Antibody mutations against a helical site on a DUF3572 protein

A phenylalanine projecting from a helix marked the centre of this site on the DUF3572 domain-containing protein of Methylobacterium. Glycines and nonpolar side chains surrounded it, with charged residues farther out. The binder was an antibody Fv, numbered here sequentially along each chain.

Target sequence: MKRKSQSFTRGKAPRGGIPGRAEAEALAGAVFGFVTGDPARLMRFMDHAGLSPASLREAAESPDLLVGLLDHVVSDEELLLACAEAIGEAPERITLAWRRLGPPEPESFGA

Starting design: VH: QVQLVQSGAEVKKPGASVKVSCKAFGYTFTKSFIHWVRQAPGQGLEWVGWILPRYVYANYAQKFQGRVTMTRDTSISTAYMELSRLRSDDTAVYYCARSRPFLFYFDIWGQGTMVTVSS VL: DIQMTQSPSSVSASVGDRVTIACRASESIIDFLNWYQQRPGKAPQLLIYAASTLESGVPSRFSGSGSGTDFTLTINSLQPEDFATYYCQQGLSSLVTFGGGTKLEIK

All structures and outcomes were computed, so experiments might show different effects on binding. At the outset, heavy-chain Phe33, Trp50, Phe102 and Phe104 gathered around that phenylalanine, target Phe32. Each step was compared with the parent sequence, meaning the best design up to that point.

1. Heavy-chain R54K/Y57H/P101I with light-chain V96T left predicted affinity about the same, and the parent sequence was kept. In the heavy chain, Ile101 reached target Phe32 and His57 still covered target Gly29 and Ala30, but Lys54 lost the arginine's salt bridge to target Glu25. Light-chain position 96 had no lasting contact before or after. Gain and loss may have cancelled.

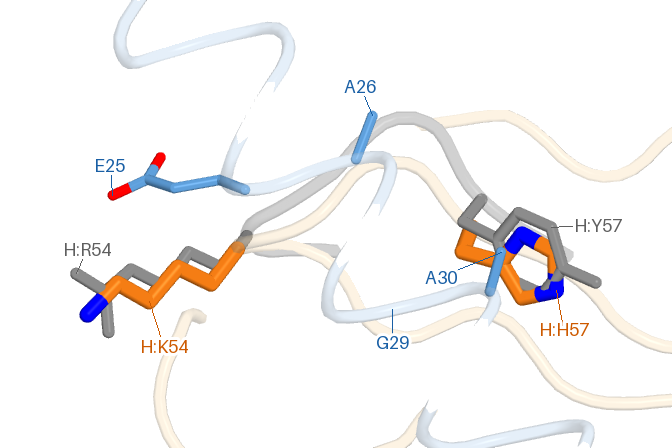
Heavy-chain R54K/Y57H near target Glu25, Gly29 and Ala30, with old side chains gray, new ones orange and target residues blue. In every panel, a dashed line is a polar contact in that particular model; the discussion ignores those that don't recur across predictions.

2. Heavy-chain Y55N/R100K/F102M with light-chain D31W was far inferior by the score. The complex could not be modelled reliably, so no single mutation could be blamed. In the parent sequence, heavy-chain Tyr55 and Phe102 had supplied aromatic packing, while heavy-chain Arg100 and light-chain Asp31 had formed salt bridges with target Glu61 and Arg57, respectively.

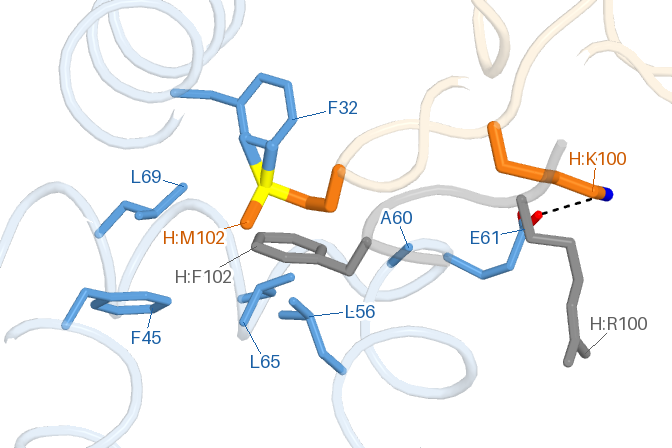
Heavy-chain R100K/F102M with target Phe32, Leu56, Glu61 and Leu65.

3. With light-chain S93N, predicted affinity decreased. Serine had hydrogen-bonded to the backbone of target Gly37, whereas asparagine only rested against Gly37 and Pro39. Neighbouring light-chain Leu92 also lost target Pro39 and Leu42, suggesting that the larger side chain disturbed the loop's fit.

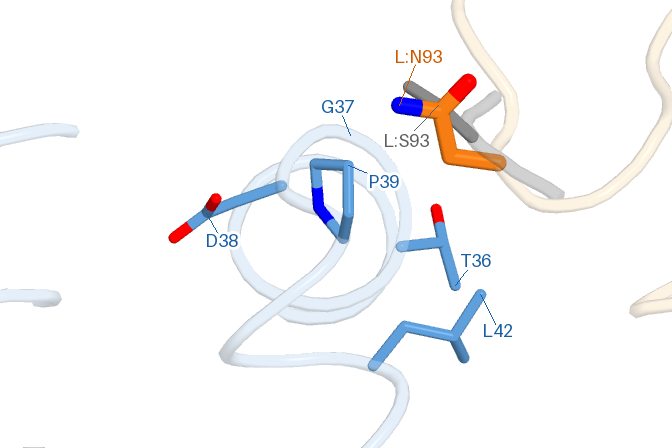
Light-chain S93N beside target Gly37, Pro39 and Leu42.

4. Heavy-chain F102R/L103F decreased predicted affinity sharply. Phe102, in CDR-H3, had occupied a pocket lined by target Phe32, Thr36, Phe45, Leu56, Leu65 and Leu69. Of these, arginine kept only Phe32, and it bonded to the backbone of target Ala60. Position 103 shifted from target Arg57 and Ala60 to Phe32 and Thr36. A charge probably suited the oily pocket poorly, although the mutations were not tested separately.

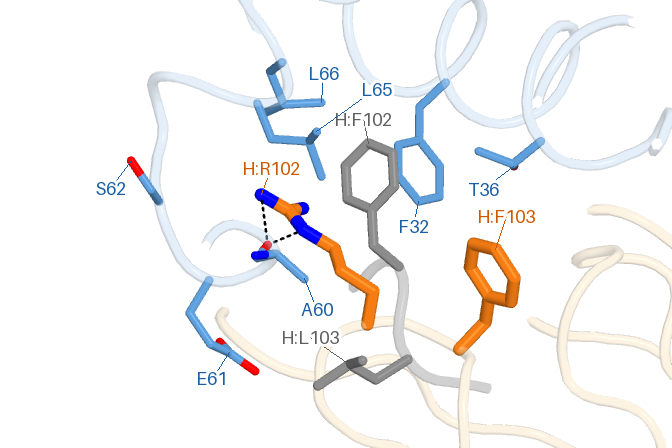
Heavy-chain F102R/L103F near target Phe32, Thr36 and Ala60, with the old binder laid onto the new pose.

5. Heavy-chain R100K with light-chain L92F was superior by the score and became the parent sequence. Lysine preserved the salt bridge to target Glu61. Phenylalanine kept leucine's contacts with target Pro39 and Leu42 and extended to Met43. Fuller coverage of this nonpolar patch was a plausible cause, though neither mutation was isolated.

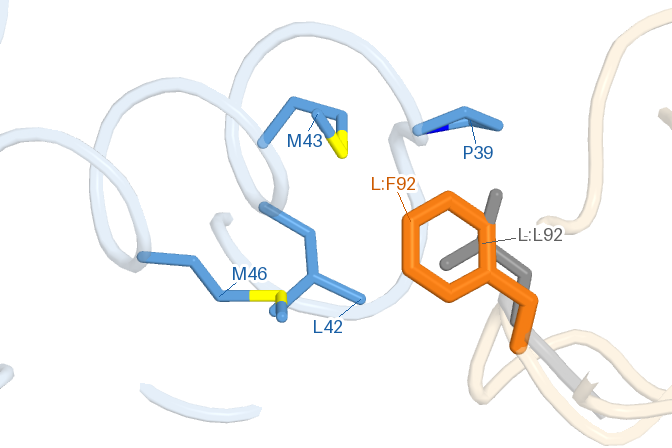
Light-chain L92F with target Pro39, Leu42, Met43 and Met46.

6. Predicted affinity decreased with light-chain L95T. Leucine had lain against target Gly37, which the shorter threonine hardly reached. Glycine offers no side chain, so packing there depends on the partner reaching its backbone.

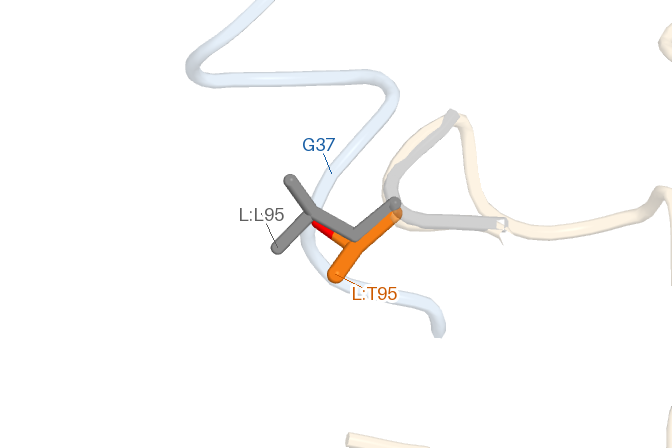
Light-chain L95T beside target Gly37.

7. Heavy-chain F33M increased predicted affinity and was carried forward. Methionine met target Phe32, as the ring had. Elsewhere in the heavy chain, Leu52 joined the packing around target Phe32, Phe104 contacted target Thr36, and Tyr55 gained a backbone hydrogen bond with target Ala26. The flexible side chain may have let its neighbours settle closer.

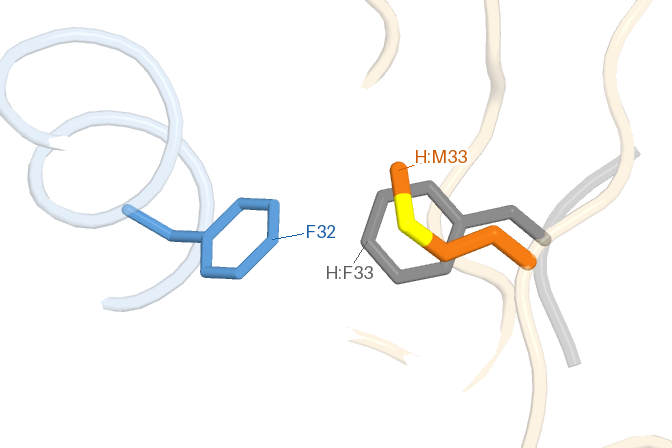
Heavy-chain F33M beside target Phe32.

8. Light-chain S94Y proved far inferior by the score. Tyrosine lay across target Gly33, Thr36 and Gly37 and kept the backbone-to-backbone bond with Thr36, but serine's other hydrogen bonds to Thr36 and Gly37 vanished. Light-chain Leu95 also lost target Gly37. Added bulk apparently could not replace a small, well-placed hydroxyl.

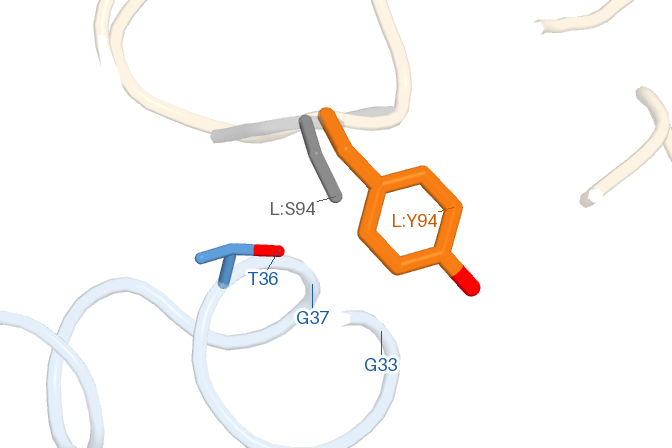
Light-chain S94Y with target Gly33, Thr36 and Gly37.

9. After heavy-chain F102L, predicted affinity decreased. Leucine stayed in the pocket against target Phe32, Leu56, Leu65 and Leu69 but lacked the ring's contacts with Thr36 and Leu66. Size therefore seemed to matter here along with nonpolar character.

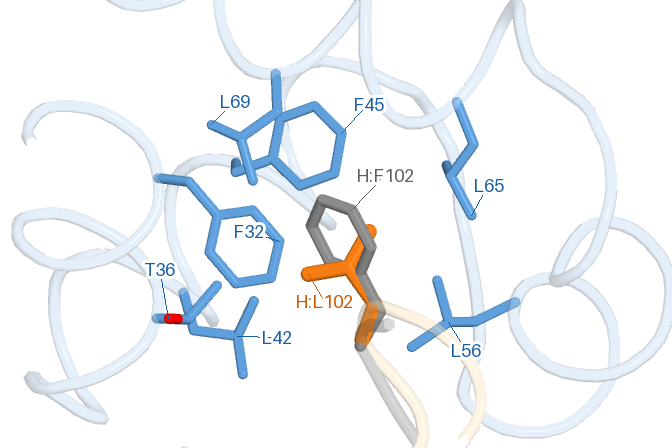
Heavy-chain F102L among target Phe32, Thr36, Leu56, Leu65 and Leu69.

10. Heavy-chain F102Y/F104V with light-chain F92N/S94P brought a large decrease in predicted affinity. No dependable binding geometry emerged, leaving the new contacts unknown. The mutations altered rings that had covered target Phe32 and the Pro39 patch, and proline removed both the hydroxyl and the backbone NH of the serine facing target Thr36. Any of these could have contributed.

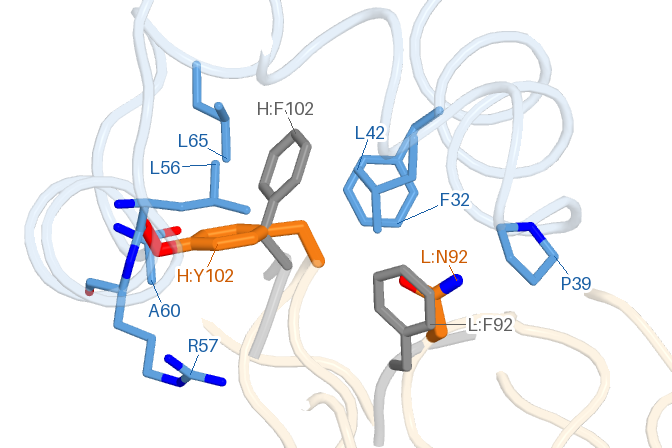
Heavy-chain F102Y and light-chain F92N with target Phe32, Pro39, Leu42 and Leu65.

11. Heavy-chain R54K/Y57H/P101V with light-chain I30L increased predicted affinity, giving a new parent sequence. In the heavy chain, Lys54 kept the salt bridge to target Glu25 and stayed near the like-charged Arg21, while His57 and Val101 preserved their predecessors' packing. Light-chain Leu30 held target Met43 and added Pro53. Because R54K/Y57H had also appeared in the neutral step 1, the benefit may have depended on the accompanying mutations or the changed parent sequence.

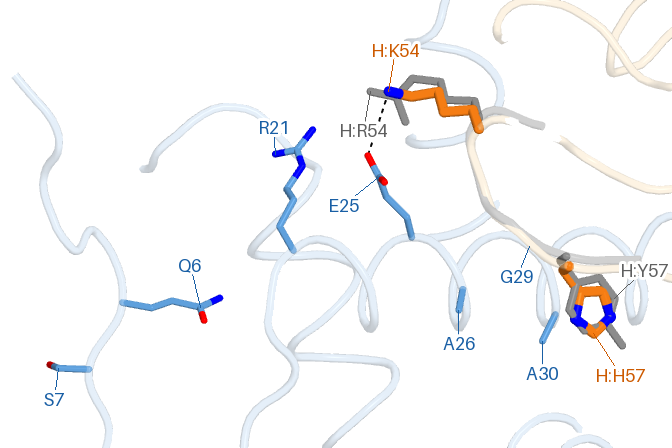
Heavy-chain R54K/Y57H near target Arg21, Glu25, Gly29 and Ala30.

12. Heavy-chain M33P was inferior by the score. Methionine's contact with target Phe32 disappeared, and heavy-chain Phe104 lost target Thr36. Proline was probably too short or too rigid to support this cluster.

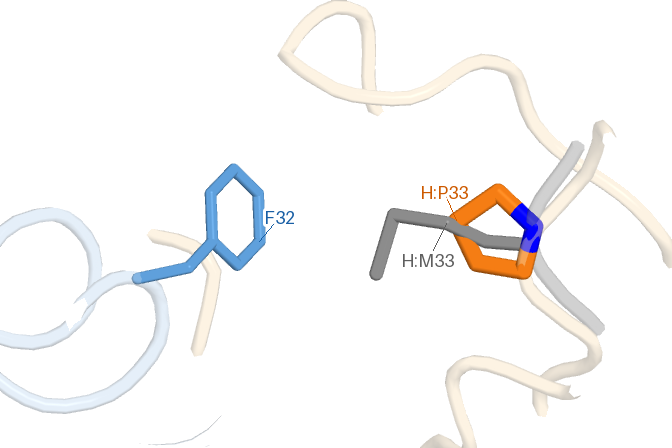
Heavy-chain M33P beside target Phe32.

13. Predicted affinity decreased steeply with light-chain D31Y. Tyrosine hydrogen-bonded to the backbone of target Pro53 and Ala54, but aspartate's salt bridge to Arg57 was gone. The bridge between heavy-chain Lys54 and target Glu25 was lost too. The new neutral contacts apparently did not repay the lost charge pairing.

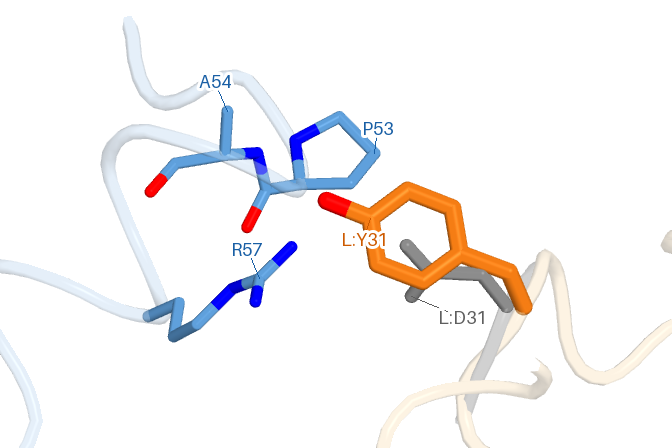
Light-chain D31Y with target Pro53, Ala54 and Arg57.

14. Heavy-chain L52I/H57L/V101N with light-chain S94P was far inferior by the score. The modelled complex was too uncertain for contacts to explain why. Previously, the heavy-chain residues had covered target Gly29, Ala30 and Phe32, and the serine had bonded to Thr36 and Gly37. S94P, shared with step 10, was a suspect but was never tested alone.

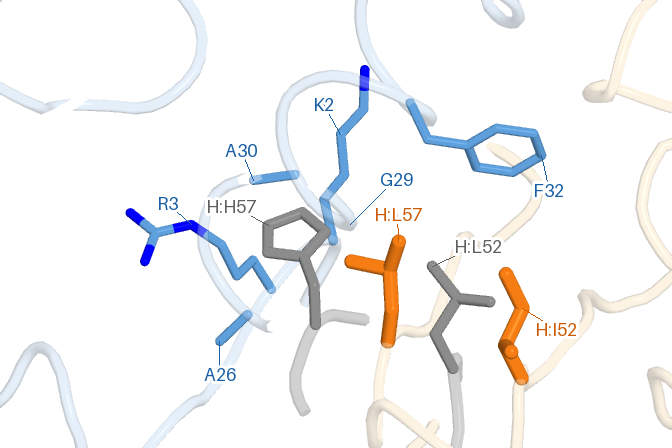
Heavy-chain L52I/H57L near target Gly29, Ala30 and Phe32.

15. Light-chain L95T, repeated on the newer parent sequence, left predicted affinity essentially unchanged and was not adopted. This time threonine replaced leucine's packing with a hydrogen bond to the backbone of target Gly37, and light-chain Phe92 reached target Met46. These contacts may have offset the cost seen in step 6.

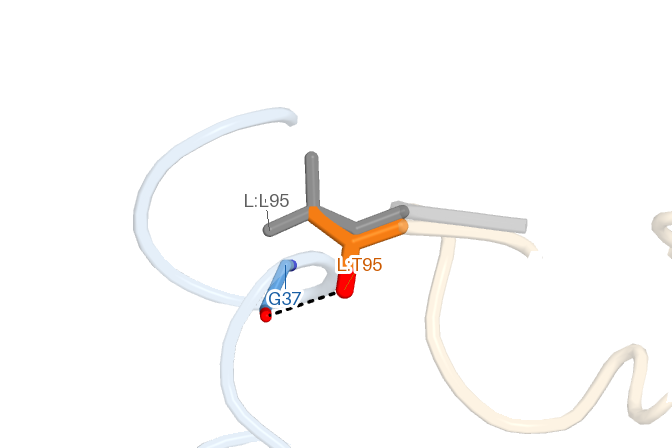
Light-chain L95T next to target Gly37.

The best design came from step 11 and was far superior to the start by the score. It carried heavy-chain F33M/R54K/Y57H/R100K/P101V and light-chain I30L/L92F.

Final design: VH: QVQLVQSGAEVKKPGASVKVSCKAFGYTFTKSMIHWVRQAPGQGLEWVGWILPKYVHANYAQKFQGRVTMTRDTSISTAYMELSRLRSDDTAVYYCARSKVFLFYFDIWGQGTMVTVSS VL: DIQMTQSPSSVSASVGDRVTIACRASESILDFLNWYQQRPGKAPQLLIYAASTLESGVPSRFSGSGSGTDFTLTINSLQPEDFATYYCQQGFSSLVTFGGGTKLEIK

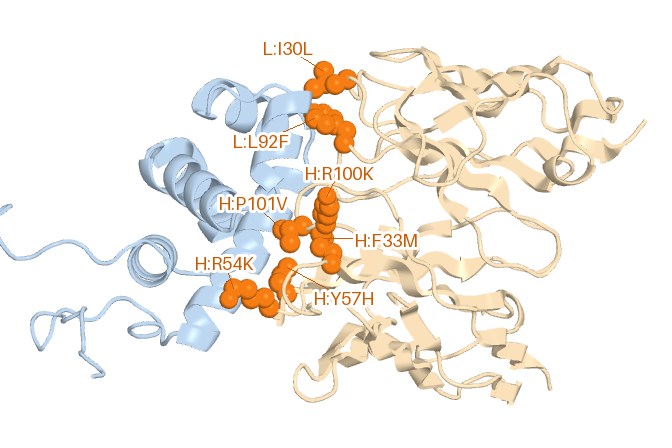
The whole final complex, with the target pale blue, the binder pale orange and side chains that differ from the start as orange spheres.

The predictions favored a nonpolar core around target Phe32, with phenylalanine at heavy-chain 102 filling the leucine-lined pocket and methionine at heavy-chain 33 alongside. Light-chain Phe92 and Leu30 extended the packing around target Met43, although each arrived with other mutations. At target Thr36 and Gly37, the predictions preferred small, hydrogen-bonding serines at light-chain 93 and 94. At the rim, they favored light-chain Asp31 opposite target Arg57 and accepted lysines at heavy-chain 54 and 100 opposite target Glu25 and Glu61. They argued against a smaller or charged residue in the pocket, proline at heavy-chain 33, larger replacements for either serine, and giving up the salt bridge to target Arg57.